Scientist: The target is ferric uptake regulation protein: MTDVDSVIKNVEQKCKKRGKPLTEKRKLVLSALIHSGKALSAYELVDYCKTEFDKQIQAMTVYRTLDFLEEQHLAHKLKVSNKFIACSHMQCSHEHGVPQFLICSKCNKIKEQIIEPSVIDGLQSNARKDGFTVTSPQLEITGVCDDCKE

The starting binder is: SEDDAVYSYAQALPLFRPPLFDYQQEARRGRPNPERFLQTLRELGVLVIRAGSEALVRRMAREINARVEDAEVRRRAAEVLRAIARGVRAAQ

Modelled complex:
């Protein structure tokens, strides 16, 4: 709770300086992503805001807000599932390597990991053999976390 | 405010596709929620009426017909889209 509030305040100041303010609805949706620690669809975010924060928000407002959050590098879209996560580096200004998202199929928790460059190089080399150029090498990997294993 | 923004065709179509995709995924997993999808279309309709774009409404209809397998949901979506189209014409 307190950590979420301080993250929001830091991000709000950065967005204000860029002329792209975090409105109350933008803060609400971002807070839901951070607080849940899960990959959520727009519809799951509507439900989450109602159940966890007692706040109603229209689905189209959530979709527009997610576009904004992604544009500002505050949220990341998982393209296969069309779900969103809070960016784990939203307070960091460093460029990072190619991210890999590990998604537990049982609890839906997410771990962001940096892929070894040699793995990315191998994937790109194989794609080039088929006349395909990789432009977005991010990976979404579904599995089972240690907490959910027998 | 951003709620008062007028949306062109190019700005509105990308807002339509994610709700359609999400409905399809929920339906394929055995948990369709047509009421939520139809309500989301109505919300989008409010945004696009100011743009006066019947072309967008026709495009939405084509994509729904191509991607929504449930005929009753297609029929109900067509009713929503016709209401949006009437609103577009009345705003001109």
């Amino acid at each position: 709770m307190t950590d979420v509030d301080s993250v929001i305040k830091n991000v709000e100041q950065k967005c204000k300086k860029r002329g792209k303010p975090l409105t109350e609805k933008r803060k609400l949706v971002l807070s839901a992503l951070i607080h849940s620690g899960k990959a959520l669809s727009a519809y799951e975010l509507v439900d989450y805001c109602k159940t966890e924060f007692d706040k109603q928000i229209q689905a189209m407002t959530v979709y527009r807000t997610l576009d904004f959050l992604e544009e500002q590098h505050l949220a990341h879209k998982l393209k296969v599932s069309n779900k969103f996560i809070a960016c784990s580096h939203m307070q960091c200004s460093h460029e990072h390597g190619v991210p890999q998202f590990l998604i537990c199929s049982k609890c839906n928790k997410i771990k962001e990991q940096i892929i070894e460059p040699s793995v990315i190089d191998g994937l790109q080399s194989n794609a080039r053999k088929d006349g395909f150029t990789v432009t977005s090498p991010q990976l979404e990997i579904t599995g089972v976390c240690d907490d959910c294993k027998e | 405010s951003e709620d008062d923004a007028v949306y062109s065709y190019a700005q509105a179509l990308p807002l339509f596709r994610p709700p359609l995709f999400d409905y399809q995924q929920e339906a394929r997993r055995g948990r369709p929620n047509p009421e939520r999808f139809l309500q989301t279309l109505r919300e989008l309709g409010v945004l696009v009426i100011r743009a006066g774009s019947e072309a967008l409404v026709r495009r939405m209809a084509r994509e729904i017909n191509a991607r929504v397998e449930d005929a009753e949901v297609r029929r109900r979506a067509a009713e929503v889209l016709r209401a949006i189209a009437r609103g577009v014409r009345a705003a001109q």

Colleague: Every structure here, and every gain, loss or tie, is a computational estimate rather than a measurement.

Scientist: The first step makes the swaps P19M, A27V and R31E. In the binder's first helix, Pro19 rests on target Tyr63, while Ala27 and loop residue Arg31 have no lasting contact. What happens?

Colleague: It outperforms the start in silico and becomes the best design so far. Met19 still meets Tyr63, binder Leu15 joins it, and binder Tyr7 packs against target Arg64, though binder Thr40 loses its hydrogen bond to target Tyr43. Methionine may suit the helix and the aromatic ring better than proline, but the swaps share the credit.

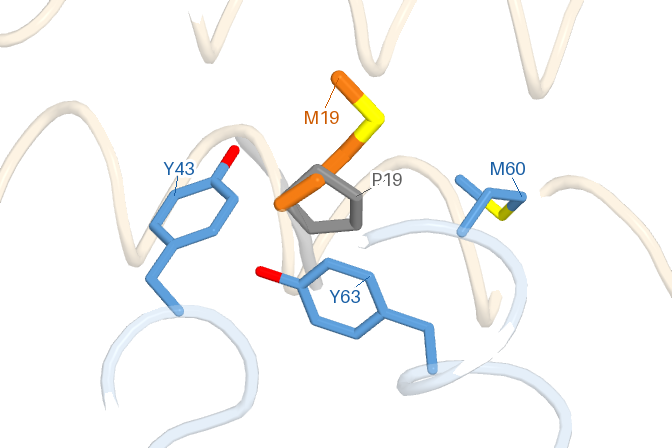
P19M near target Tyr43, Met60 and Tyr63, with the old side chain gray, the new one orange and target residues blue. The close-ups each come from a single predicted structure, whose polar contacts are dashed; the text goes by what most predictions agree on, which may be fewer bonds.

Scientist: On that design, what about A12L and P18G? In the same helix, Ala12 makes no steady contact and Pro18 leans on target Tyr63.

Colleague: The pair ranks higher, making this the best design so far. Leu12 stays off the target and Gly18 only grazes target Tyr63 and Asn82, but binder Thr40 now packs and hydrogen-bonds with target Tyr43. Removing a rigid proline might let the helices settle, though neither swap is isolated.

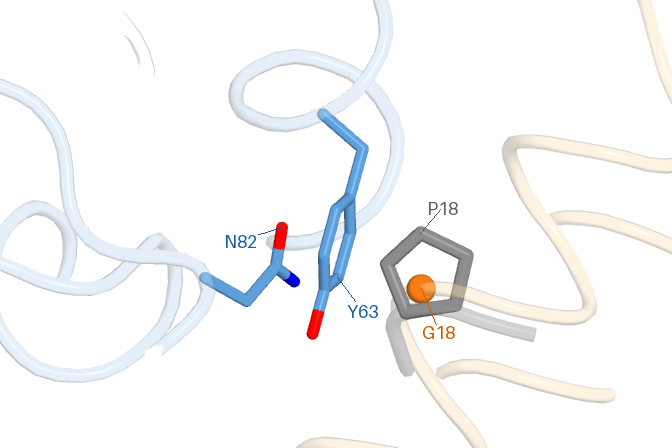
P18G beside target Tyr63 and Asn82.

Scientist: Next come E2N and R36T. Glu2, in the binder's opening loop, forms a salt bridge with target Arg26. Arg36, in the second helix, forms one with target Asp47, packs on target Tyr43 and hydrogen-bonds to its backbone.

Colleague: This underperforms the best design so far. Asn2 has no stable partner, and Thr36 keeps only the packing. Losing the charge pairs probably hurts, since neither neutral replacement can restore them.

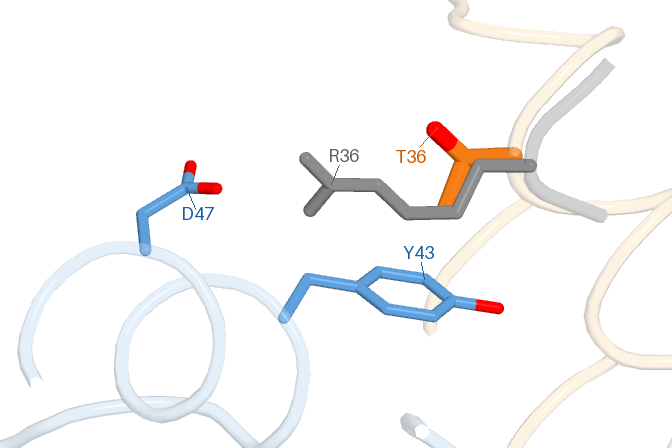
R36T with target Tyr43 and Asp47.

Scientist: And E2Y, F21I and F37M? Besides Glu2's pairing with target Arg26, binder Phe21 lies against target Ser81 and Asn82, and Phe37 brushes target Tyr43.

Colleague: That ranks lower. Tyr2 finds no steady contact, Ile21 hardly reaches Asn82, and Met37 remains marginal. Binder Gln25 gains a hydrogen bond to Ser81's backbone, apparently too little to replace the salt bridge and ring packing.

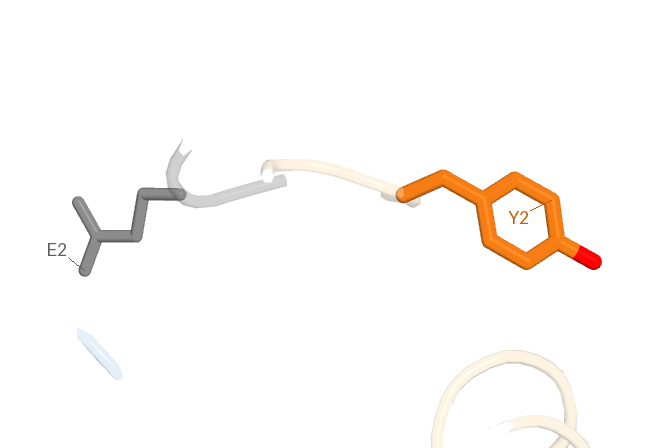
E2Y, with the old binder laid onto the new pose and no target residue near enough to draw.

Scientist: Suppose E2Y, at that same salt bridge, comes with L47V. Binder Leu47, in the second helix, packs against target Met60 and Arg64.

Colleague: The design underperforms by a wide margin. Tyr2 moves onto target Phe68, and Val47 scarcely touches Arg64. Valine is probably too short for this patch, compounding the lost charge pair.

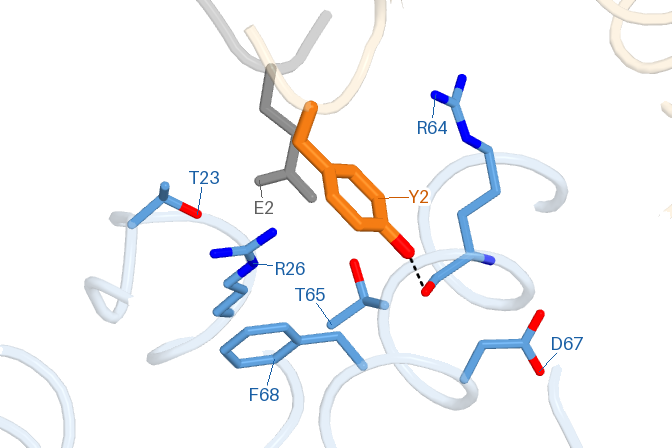
E2Y amid target Thr23, Arg26, Arg64, Thr65, Asp67 and Phe68.

Scientist: How do Y7E and E69P fare? Both sit in binder loops: Tyr7 packs and hydrogen-bonds with target Arg64, and Glu69 has no regular partner.

Colleague: They rank about level, so the best design so far stands. Glu7 forms a salt bridge with Arg64, but binder Asp3 loses its own, and binder Arg50 comes near that like charge. It looks like an even trade. Pro69 stays clear of the target.

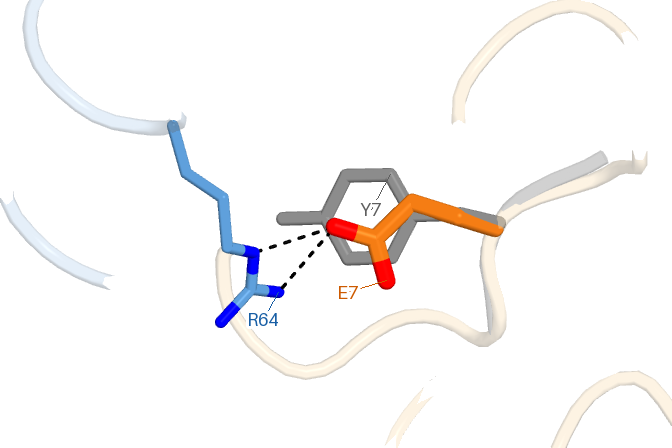
Y7E next to target Arg64.

Scientist: What of R29A and R67E, in the binder's first and third helices? Neither arginine holds a target contact.

Colleague: The ranking is essentially unchanged. Neither replacement engages the target, which may explain the tolerance. Binder Asp3 again lets go of target Arg64, so that bridge seems dispensable.

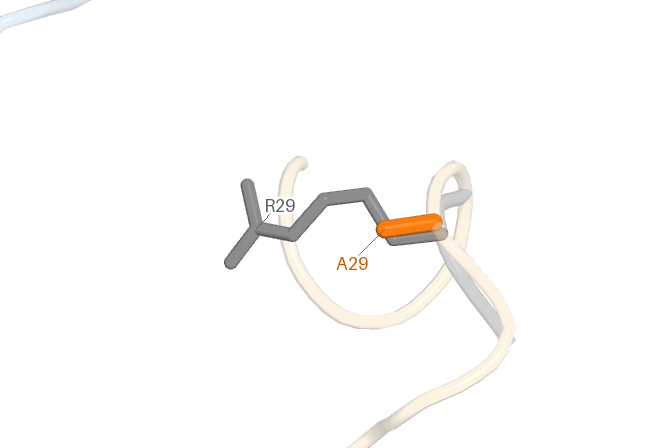
R29A, with no target residue close enough to draw.

Scientist: Then E2A and R36Y, where Glu2 pairs with target Arg26, and Arg36 holds target Tyr43 and Asp47?

Colleague: This ranks far lower. Ala2 only skims Arg26. Tyr36 packs on Tyr43 without the salt bridge or backbone hydrogen bond, and binder Thr40 loses Tyr43 too. A ring seems a poor substitute for arginine's charge and hydrogen bonding, though both swaps may contribute.

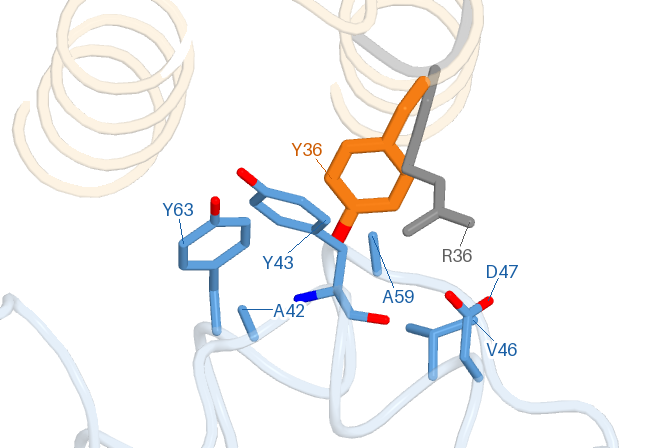
R36Y among target Ala42, Tyr43, Val46, Asp47, Ala59 and Tyr63.

Scientist: Consider E2Q, D22E and E26Q. Glu2 has its bridge to target Arg26. In the binder's first helix, Asp22 packs on target Tyr43 and Tyr63 and hydrogen-bonds to Tyr63 and Asn82, while Glu26 grazes Tyr43.

Colleague: It underperforms heavily in silico. Gln2 trades the bridge for a backbone hydrogen bond with target Arg64, and Gln26 packs on Tyr43. Glu22 keeps bonding to Tyr63 and reaches target Ser41 and Tyr43's backbone, but loses Asn82. The extra carbon may misplace the acid, although the Glu2 swap clouds that reading.

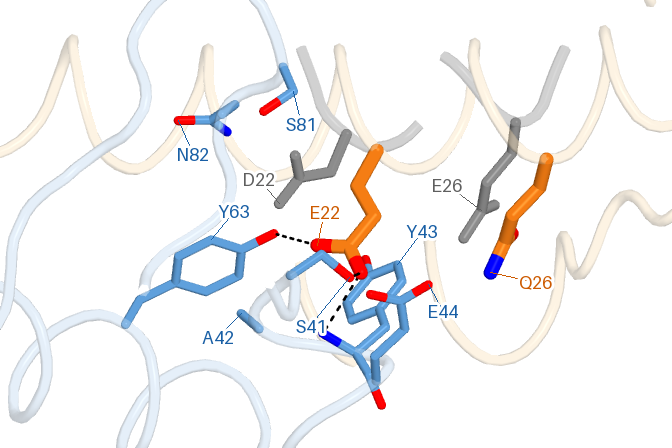
D22E and E26Q with target Ser41, Ala42, Tyr43, Glu44, Tyr63, Ser81 and Asn82.

Scientist: What about D3E and D22L? Binder Asp3 pairs with target Arg64, and Asp22 sits among target Tyr43, Tyr63 and Asn82.

Colleague: The result ranks much lower. No reliable pose emerges, so there are no new contacts to read. Leucine cannot make aspartate's hydrogen bonds, a likelier cause than the conservative swap at position 3.

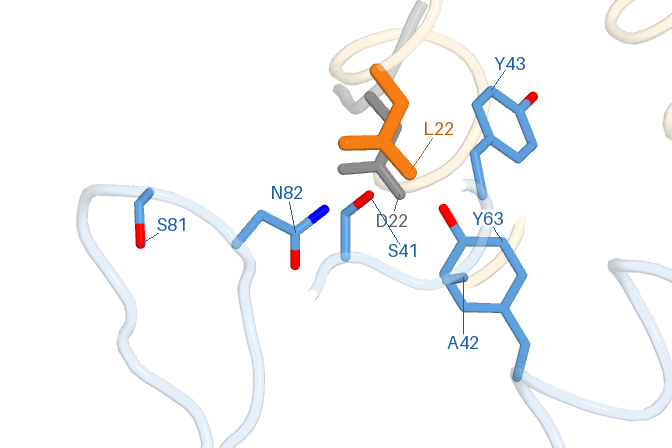
D22L with target Ser41, Ala42, Tyr43, Tyr63, Ser81 and Asn82.

Scientist: Take Y7D with R36Y. Binder Tyr7 contacts target Arg64, and Arg36 spans target Tyr43 and Asp47.

Colleague: Together they underperform sharply. Asp7 takes over the Arg64 salt bridge from binder Asp3. Tyr36 hydrogen-bonds to Asp47 but no longer holds Tyr43. Glu2 is unchanged here and an acid was tolerated at position 7 earlier, so suspicion falls on losing Arg36.

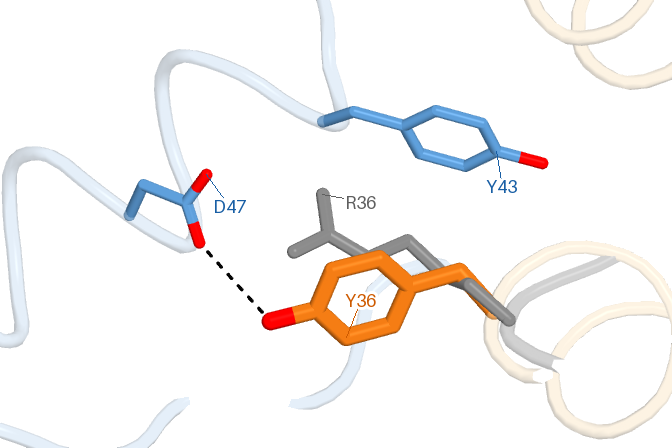
R36Y beside target Tyr43 and Asp47.

Scientist: And E2S, D3G and D22T? Those binder acids engage target Arg26, Arg64 and the Tyr43, Tyr63 and Asn82 cluster, respectively.

Colleague: This ranks far below the best design so far, and the binder's placement is too uncertain to describe. Threonine may lack the geometry of Asp22's carboxylate, but the opening loop loses its acids at the same time.

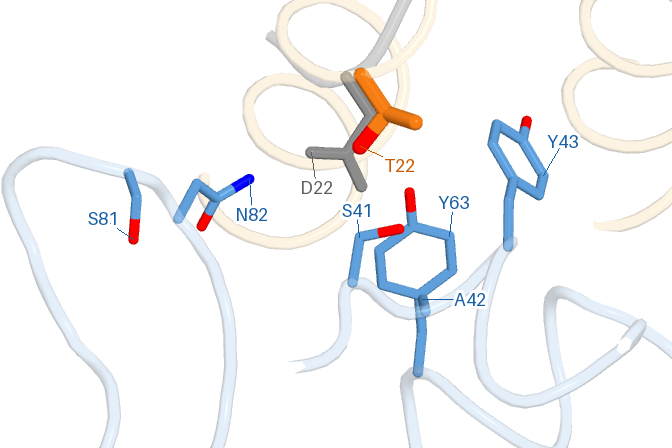
D22T near target Ser41, Ala42, Tyr43, Tyr63, Ser81 and Asn82.

Scientist: How about E2Y with L44F? Glu2 bridges to target Arg26, and Leu44, in the binder's second helix, rests on target Met60.

Colleague: That underperforms. Tyr2 packs on Arg26 without pairing charges, and Phe44 still meets Met60. Binder Leu15 loses target Met60 and Arg64, and binder Tyr7 loses its hydrogen bond. The larger ring may crowd the patch, or E2Y could account for the drop.

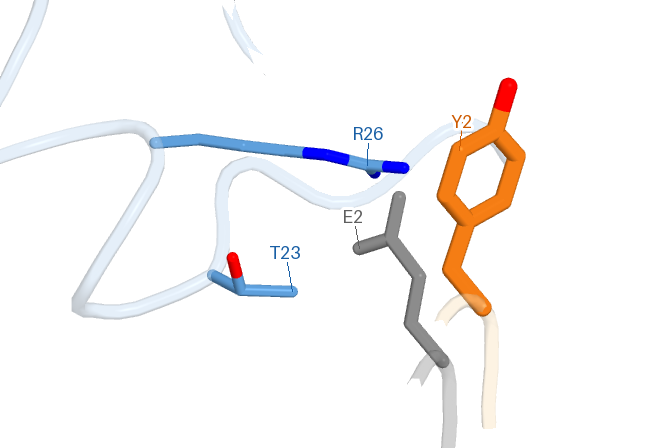
E2Y with target Thr23 and Arg26.

Scientist: Now Y7E, V80I and V88I. Tyr7 lies against target Arg64, and the valines, in the binder's fourth helix, have no steady target contact.

Colleague: It ties, roughly. The isoleucines stay off the target, while Glu7 again replaces binder Asp3 as Arg64's salt-bridge partner, with binder Arg50 nearby. Tyrosine and glutamate seem about equally suitable there.

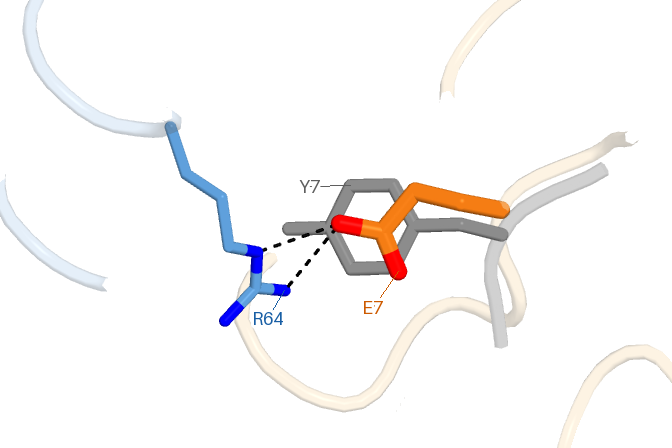
Y7E facing target Arg64.

Scientist: What do L15F, G18D and V46E do? Binder Leu15 packs on target Met60, Tyr63 and Arg64, Gly18 brushes target Tyr63 and Asn82, and Val46 has no lasting contact.

Colleague: They rank about the same. Phe15 extends to target Asp67. Asp18 packs on Tyr63 and Asn82, makes a backbone hydrogen bond with Asn82 and pairs with target Lys77. Glu46 stays unengaged. Binder Tyr7 and Thr40 lose hydrogen bonds, however, perhaps cancelling the gains.

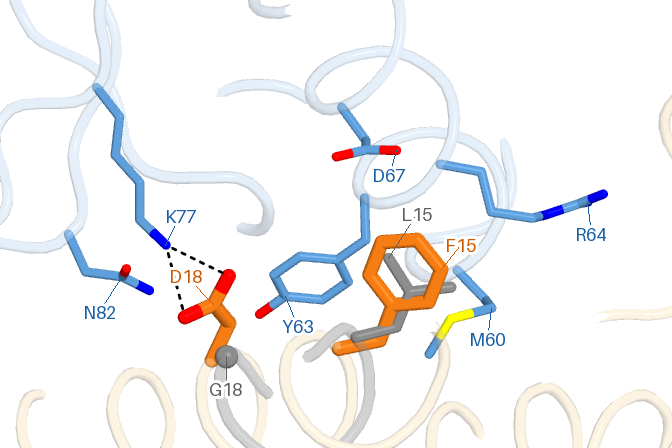
L15F and G18D with target Met60, Tyr63, Arg64, Asp67, Lys77 and Asn82.

Scientist: Then E2D and E43K? Glu2 pairs with target Arg26. Binder Glu43, in the second helix, packs on target Gln58 and Met60 and hydrogen-bonds to the backbone of Ala59 and Met60.

Colleague: The variant underperforms severely and has no trustworthy pose. Backbone amides at the start of a helix generally welcome an acid, so lysine is the likelier problem, though the shorter Asp2 could contribute.

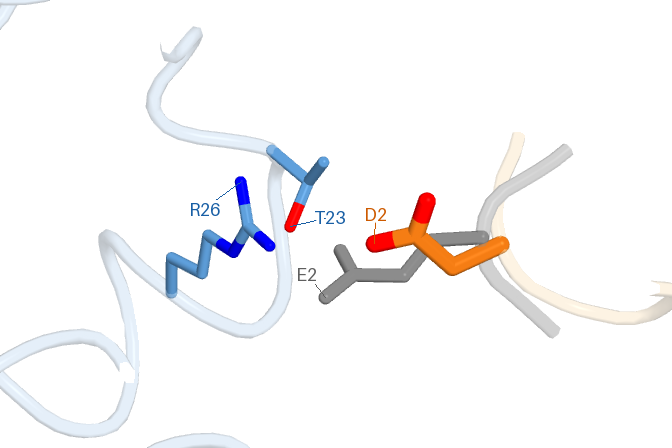
E2D near target Thr23 and Arg26, with the variant laid onto the earlier design's pose.

Scientist: And L47F, R67E and A83G? Binder Leu47 sits on target Met60 and Arg64, while Arg67 and Ala83 hold no target contact.

Colleague: The ranking barely moves. Phe47 keeps both contacts, and the other replacements gain none. Given the valine result, this position seems to need a hydrophobic side chain with enough reach.

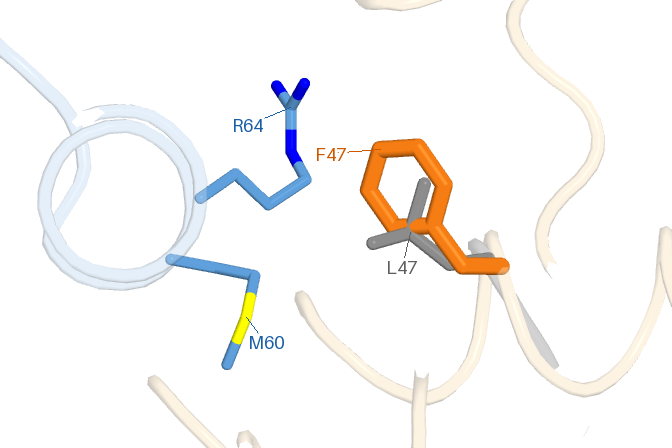
L47F against target Met60 and Arg64.

Scientist: Which design comes out best overall?

Colleague: The one from the second step, carrying A12L, P18G, P19M, A27V and R31E. It ranks far higher than the start, with a confidently predicted interface: SEDDAVYSYAQLLPLFRGMLFDYQQEVRRGEPNPERFLQTLRELGVLVIRAGSEALVRRMAREINARVEDAEVRRRAAEVLRAIARGVRAAQ

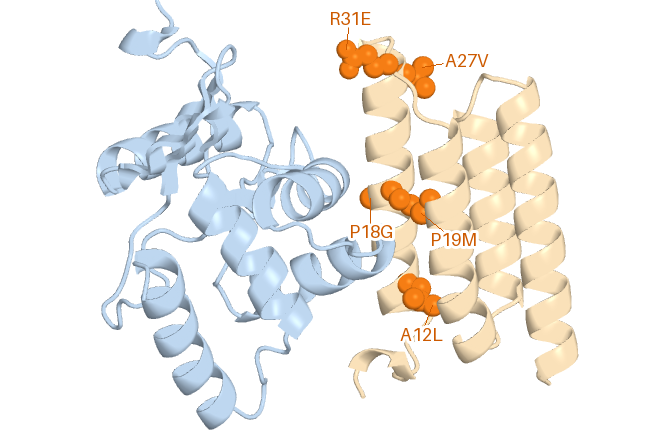
The final complex, target pale blue and binder pale orange, with side chains that differ from the start as orange spheres.

Scientist: So what does this target want from a binder?

Colleague: The predictions favor hydrophobic packing surrounded by well-placed polar groups. On the binder, that means leucine or phenylalanine at 15 and 47, Leu44 and Met19, covering target Met60, Tyr63 and Arg64, plus Phe21 against target Ser81 and Asn82.

They also favor binder Asp22 bonding to target Tyr63 and Asn82, binder Arg36 holding target Tyr43 and Asp47, binder Thr40 on that same tyrosine, and binder Glu43 at the backbone of target Ala59 and Met60. Binder Glu2 pairs with target Arg26, and tyrosine or glutamate at binder position 7 suits target Arg64.

Designs that replace binder Glu2, Asp22, Arg36 or Glu43, or shorten Leu47, all rank lower, as do those with F21I or L44F. These are best avoided, though each swap comes with others, so individual blame remains an inference. Extra contacts alone do not ensure stronger predicted binding.